An antibody Fv against 8-oxo-dGTP diphosphatase

A lysine on a loop of the target, held between light-chain aspartates in the starting model, is the most distinctive residue of this site. The target is 8-oxo-dGTP diphosphatase from Bacillota, an enzyme that hydrolyses an oxidised nucleotide. All structures and binding outcomes here are computed predictions about the interface, and none has been checked by experiment.

Target sequence: MTQVVAALIWNKTRLMICQRPKNKARGLLWEFVGGKVEPGETKPQALIRECREELAITVCVGEQFMETTHSYPDMTIHLTLFSCTIKEGTPKLLEHNDLRWITPEEITGFSFCPADQPILKRIMEENKK

Starting Fv: VH: QVQLQESGPGLVKPSETLSLTCTVSGFSISDYHVHWVRQAPGKGLEWLGVIFPVGLPNYNTPFTSRLTISVDTSKNQFSLKLSSVTAADTAVYYCARADDAALDHWGQGTLVTVSS VL: EIVLTQSPDFQSVTPKEKVTITCRASQSVGLVLHWYQQKPDQSPKLLIKHADDLMSGIPSRFSGSGSGTDFTLTINSLEAEDAATYYCQQGNIAPRTFGQGTKLEIK

Co-folded model of the target and the binder:
Amino acid sequence: MTQVVAALIWNKTRLMICQRPKNKARGLLWEFVGGKVEPGETKPQALIRECREELAITVCVGEQFMETTHSYPDMTIHLTLFSCTIKEGTPKLLEHNDLRWITPEEITGFSFCPADQPILKRIMEENKK
Amino acid sequence: QVQLQESGPGLVKPSETLSLTCTVSGFSISDYHVHWVRQAPGKGLEWLGVIFPVGLPNYNTPFTSRLTISVDTSKNQFSLKLSSVTAADTAVYYCARADDAALDHWGQGTLVTVSS
Amino acid sequence: EIVLTQSPDFQSVTPKEKVTITCRASQSVGLVLHWYQQKPDQSPKLLIKHADDLMSGIPSRFSGSGSGTDFTLTINSLEAEDAATYYCQQGNIAPRTFGQGTKLEIK
């Protein structure tokens, strides 16, 4: 089972979503920026590294928002999502196909990776007006 | 084997509510989006809306006041209700499953005629 | 709303010729553009997803290309069974929209 971390990055009332590159598994689906935890890293350390590698930003890692397990045909992941804010940098698309800042109400307009579905439900529930 | 099948009344009177059911099999409804699309006779395809696996819908703008899409997971069914219909709502109505944002499996469609 | 404009609306074609159908989006849809074939009295059938990914079971004479706002469906050597109406569809951002359709007929 692969340990994966991801960032729920807020800018005021909008959260960041990123579109996976076409040539990877689940290509062109939307996700939260992140990646696999490497040997010797804590989960926050992995997330800071992934945000720098994928978007050229430095994040402040906050509290754990949620964790979930999902089985894909090619792998089983344990996903841990942290609330984050950008400390430094402006996002650059170093790996992702596209990036959007969306309100929670706009979530249903995007096709997300299957593993994210429980997380999306919680985000929408906690941010109902 | 993935299947979707639309059902409901073929004739609806003006100003009343059009009500359709999409019964699905061969996939978990909690893992996929289901879309509704219609096609007026001799016309193109018109997207009506989608229901997200957590039961939240998104509707095409002209329909936001009249359209309700819902899911009943215990019955493997999706529902569409369109209120205050007119002759302009006469169409073949399709439900379709989304995989990777594309509509990869479609029902056979059901014609609904709005006529007095 | 993202408007998809197909060209041509209608084309009468000879078997074995190359056919090109274009789809232009009013704003970028990235790579999330799909092509469907619809024969008379049938449901639409997904041919190509994500601009150029040919679906399993679709003949290799079909191909797709493009990104952003300009997309093309190509039928490299038309067969009589390819007479149908073809639709592009963007799935990137709601509301999802379809092109107006391109009807191909055999001469």

Binder residues carry H: or L: for the heavy or light chain, and target residues have no prefix. Numbering is sequential along each chain. Each mutant is made from and compared with the parent sequence, the best design up to that point.

At the start, L:D52 and L:D53 form salt bridges with the lysine, K22, while CDR-L1 covers L28 and CDR-L3 hydrogen-bonds to Q19 and the backbone of G109. CDR-H2 lies across a helical surface that includes T108, Q117, L120, K121 and M124.

1. H:D100->E lengthens a CDR-H3 aspartate that only grazes L29. The mutation is predicted to improve binding greatly, and this mutant becomes the parent sequence. The glutamate hydrogen-bonds to the backbone of R26 and G27 and rests against R26. Since the charge is unchanged, the gain probably comes from reach: one more methylene brings the carboxylate to the loop's amide groups.

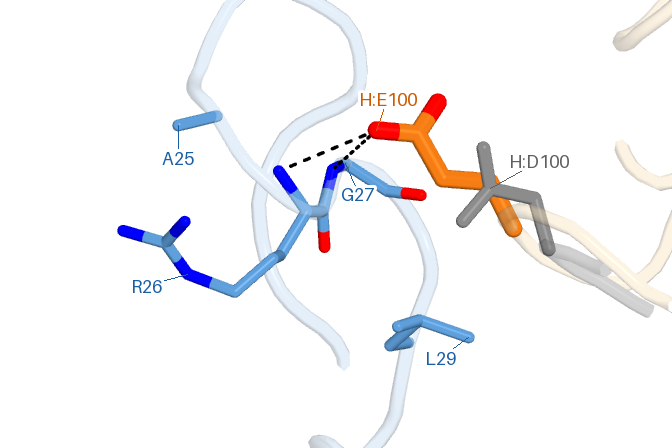
H:D100->E beside A25, R26, G27 and L29, with the old side chain in gray, the new one in orange and target residues in blue. Each close-up shows one of several predicted models, with close polar atoms joined by dashes; the description keeps to bonds found in a majority of the models.

2. H:F52->E replaces a CDR-H2 ring that sits against I107, T108, F112 and L120. The mutant is expected to be a weaker binder, so H:F52 stays. Glutamate finds a hydrogen bond to Q117, but that is unlikely to repay the loss of an aromatic ring from a largely nonpolar patch.

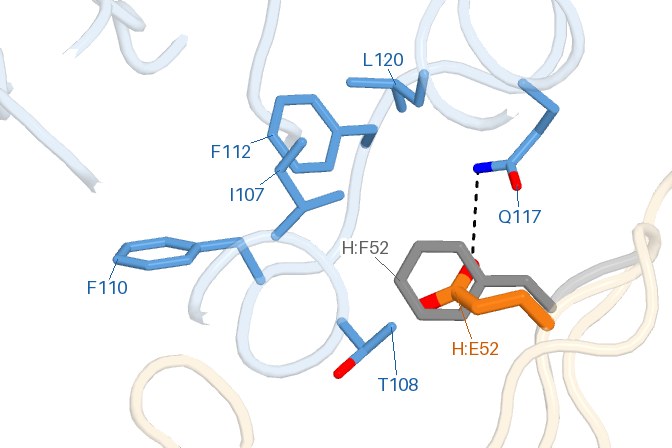
H:F52->E among I107, T108, F110, F112, Q117 and L120.

3. H:P57->T changes a CDR-H2 proline in marginal contact with T108. It is predicted to strengthen binding and is carried forward. The threonine is no more engaged with T108, although in the other chain L:I93 now leans on F110. The local contacts do not explain the gain; removing the proline may let the Fv settle a little differently.

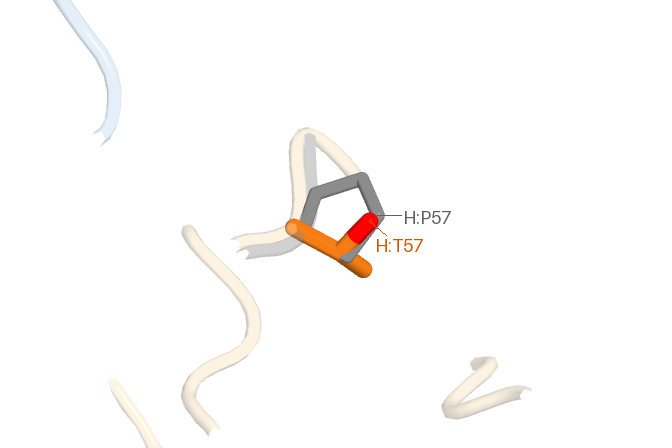
H:P57->T, with no target residue near enough to be drawn.

4. L:N92->R exchanges the CDR-L3 asparagine that hydrogen-bonds to Q19. The result is a poorer predicted binder and is set aside. Arginine gives up that bond and forms a salt bridge with D98, but it also comes close to R100. Repulsion between the positive charges plausibly outweighs the new pairing.

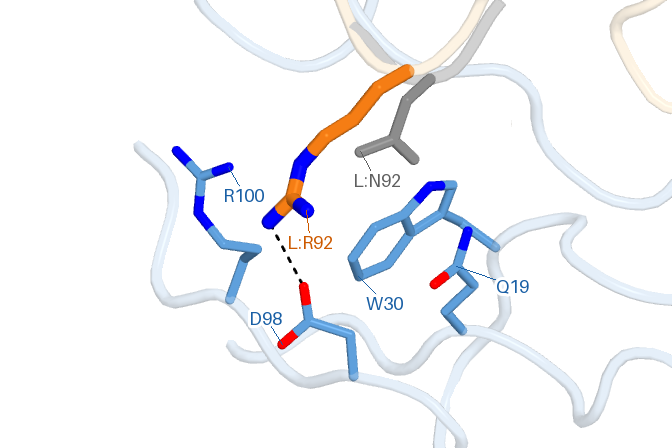
L:N92->R with Q19, W30, D98 and R100.

5. L:I93->D puts an acid in place of the CDR-L3 isoleucine lying against F110. Predicted binding is about the same, and the parent sequence stands. The aspartate makes a salt bridge with R100, while neighbouring L:A94 loses its main-chain hydrogen bond with G109. The new attraction seems to roughly offset the lost packing and bond.

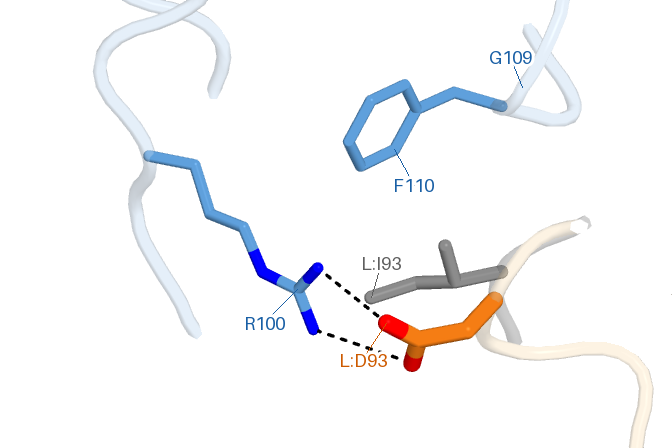
L:I93->D near R100, G109 and F110.

6. H:E100->V substitutes a short, branched side chain for the glutamate that bonds to the backbone of R26 and G27. This is predicted to diminish binding sharply, and the glutamate is retained. Valine contacts L29 instead. Elsewhere H:H33 meets S111 and L:H50 gains a backbone hydrogen bond with K22, while H:F52 loses L120. Taken with the aspartate, this suggests that the position needs both length and a hydrogen-bond acceptor.

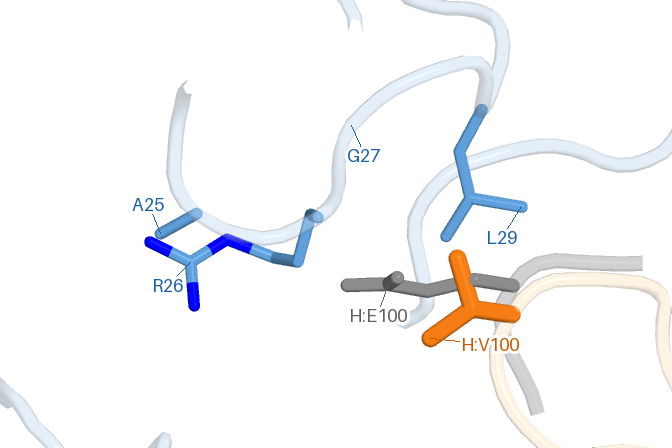
H:E100->V beside A25, R26, G27 and L29.

7. H:A101->K alters the next CDR-H3 residue, an alanine that just brushes L29 and S111. The mutant is a far poorer predicted binder and is dropped. Its placement on the target is too uncertain for contacts to be read. One possibility is that a long, charged side chain has no room between these parts of the target.

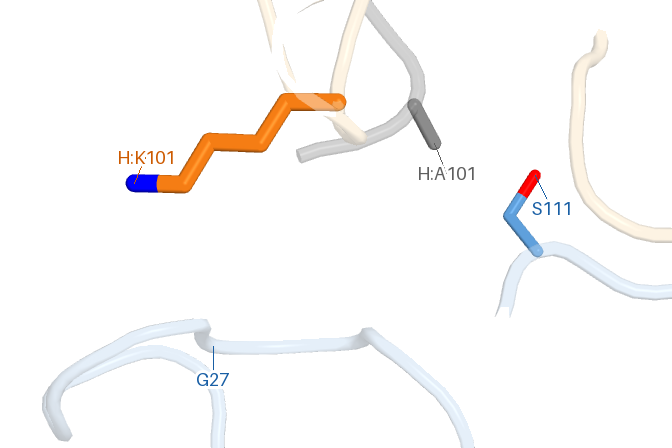
H:A101->K with G27 and S111.

8. L:L31->Q swaps a CDR-L1 leucine that rests on K22 and L28 for a polar residue. Little change in binding is predicted, and the leucine remains. Glutamine keeps the contact with K22 but not with L28, and L:H50 no longer lies against K22. These particular contacts appear to contribute little.

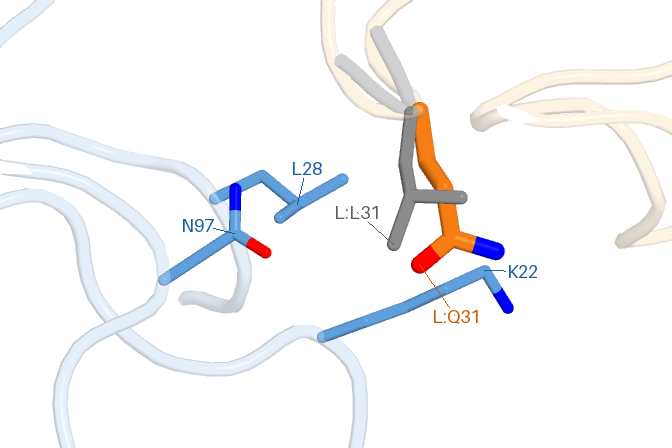
L:L31->Q next to K22, L28 and N97.

9. L:V32->Y enlarges the adjacent valine, which also touches L28. The mutation is predicted to impair binding severely and is not kept. No reliable arrangement of the complex emerges, so the cause is uncertain. A tyrosine ring may simply be too large for the space that valine fills.

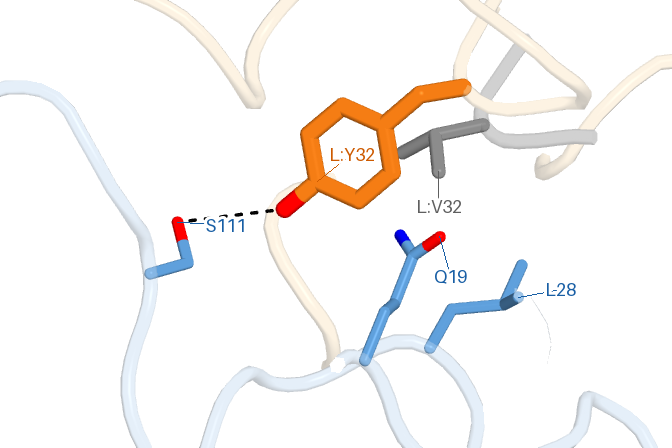
L:V32->Y with Q19, L28 and S111.

10. H:L56->K replaces the CDR-H2 leucine nestled against T108, L120 and M124. A much weaker binder is expected, and the parent sequence is unchanged. The model does not settle on a trustworthy binding geometry. Given the leucine's mostly hydrophobic surroundings, the cost of burying a charge is a reasonable explanation.

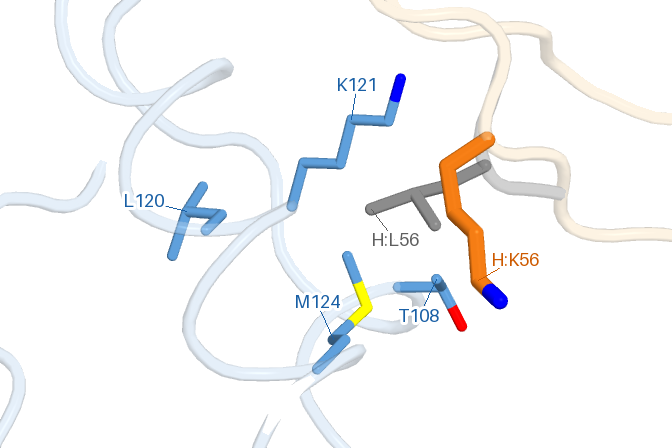
H:L56->K among T108, L120, K121 and M124.

11. L:N92->P places proline at the CDR-L3 position that bonds to Q19. It is predicted to weaken binding greatly, so the asparagine stays. The modelled complex is too doubtful to assign new contacts. Proline restricts the backbone and removes its amide hydrogen, which could distort the loop that presents L:A94 and L:R96 to G109.

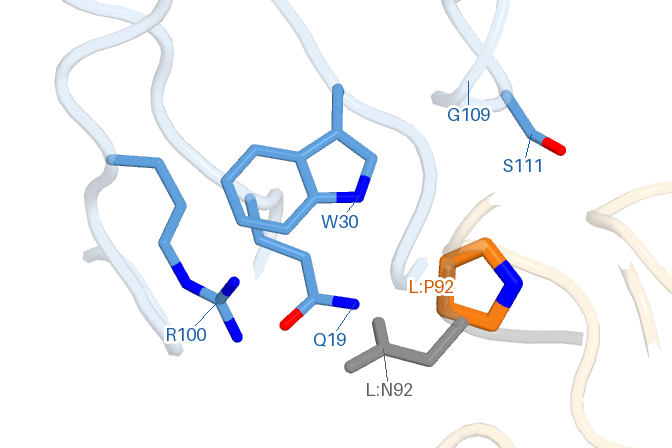
L:N92->P with Q19, W30, R100, G109 and S111.

12. H:H33->E changes a CDR-H1 histidine that, in the current parent sequence, only skims S111, F112 and Q117. The mutation is predicted to boost binding and joins the parent sequence. Glutamate sits against S111 and hydrogen-bonds to it, although H:F52 loses its contact with L120. A carboxylate is a good partner for a serine, and this more definite interaction probably accounts for the gain.

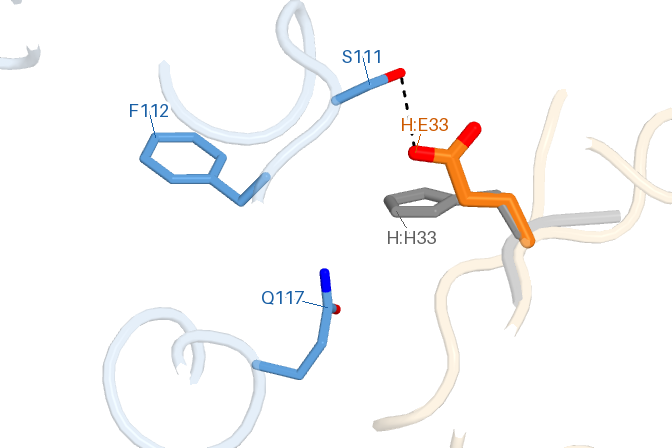
H:H33->E beside S111, F112 and Q117.

13. L:N92->S shortens the side chain that hydrogen-bonds to Q19. The mutant is expected to bind about as well as the parent sequence and is not adopted. Serine lacks the Q19 bond and makes only faint contact with W30, G109 and F110. That bond therefore looks dispensable, and the results for arginine and proline more likely reflect what those residues introduce.

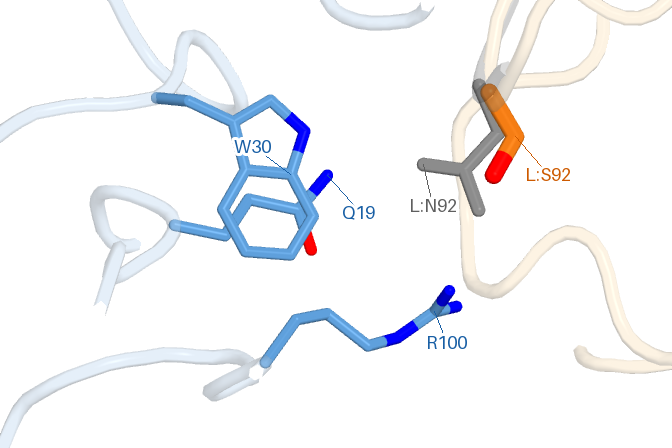
L:N92->S near Q19, W30 and R100.

14. L:L31->A trims the leucine lying on K22 and L28 to a methyl group. Predicted binding hardly moves, and the parent sequence is retained. Alanine still touches K22 but no longer reaches L28. Together with the glutamine mutant, this suggests that a large hydrophobic side chain is optional here.

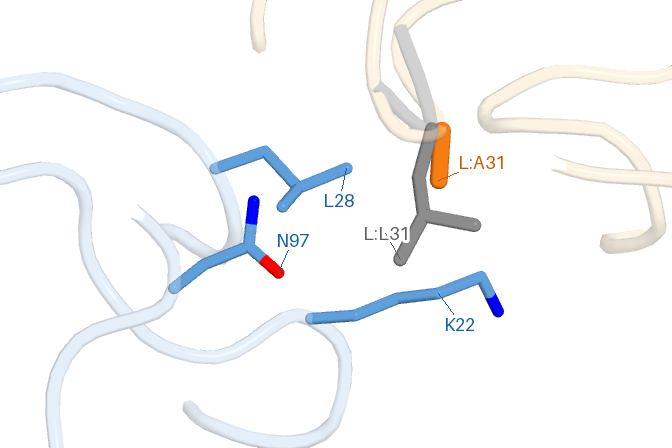
L:L31->A next to K22, L28 and N97.

15. H:D31->Y replaces a CDR-H1 aspartate at the fringe of H70 and P114. The mutant is neither a clearly better nor a clearly poorer predicted binder, so the aspartate stays. Tyrosine spreads over H70, Y72, P73 and P114. These added contacts do not explain the flat result, and they show that covering more surface need not improve a prediction.

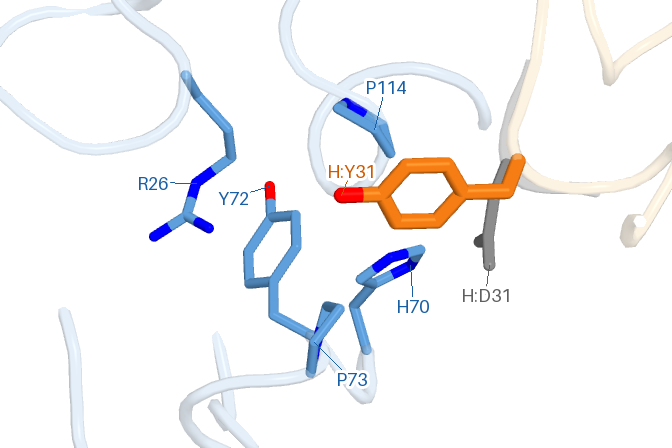
H:D31->Y with R26, H70, Y72, P73 and P114.

The best design of the series is mutant 12, which combines H:D100->E, H:P57->T and H:H33->E. It is expected to be a much stronger binder than the starting Fv, and its interface is modelled with confidence.

Final Fv: VH: QVQLQESGPGLVKPSETLSLTCTVSGFSISDYEVHWVRQAPGKGLEWLGVIFPVGLTNYNTPFTSRLTISVDTSKNQFSLKLSSVTAADTAVYYCARADEAALDHWGQGTLVTVSS VL: EIVLTQSPDFQSVTPKEKVTITCRASQSVGLVLHWYQQKPDQSPKLLIKHADDLMSGIPSRFSGSGSGTDFTLTINSLEAEDAATYYCQQGNIAPRTFGQGTKLEIK

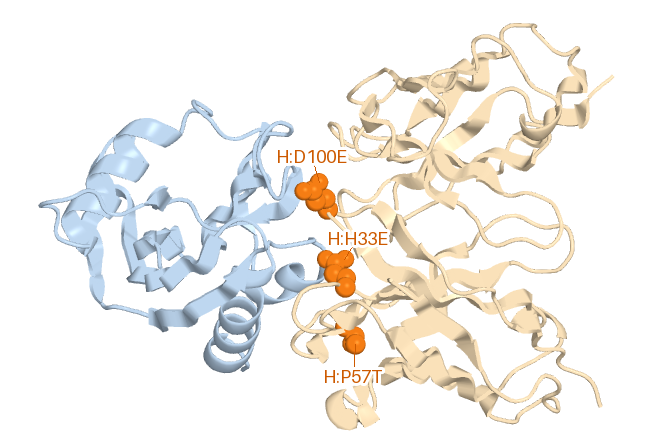
The whole final complex, with the target in pale blue, the binder in pale orange and the side chains that differ from the start as orange spheres.

Against this target, the predictions favor hydrogen-bond acceptors that can reach its loops. Glutamate at H:100 engages the R26 backbone in the final model and does far better than aspartate or valine, while glutamate at H:33 pairs with S111. On the helical surface they favor hydrophobic side chains over the charged ones tried, with H:F52 on T108 and H:L56 on T108, L120 and M124. Threonine is preferred to proline at H:57, for reasons the contacts leave open.

In the light chain, the favored design keeps compact L:V32 against L28. It also keeps L:D52 and L:D53 on K22, L:A94 on G109, and L:R96 on G109 and S111, though no mutant tests those residues. L:31 accepts glutamine or alanine, L:92 serine, L:93 aspartate and H:31 tyrosine, all without predicted gain. The changes to avoid are added bulk at L:32, a long charged residue at H:101, charge at H:52 or H:56, and arginine or proline at L:92.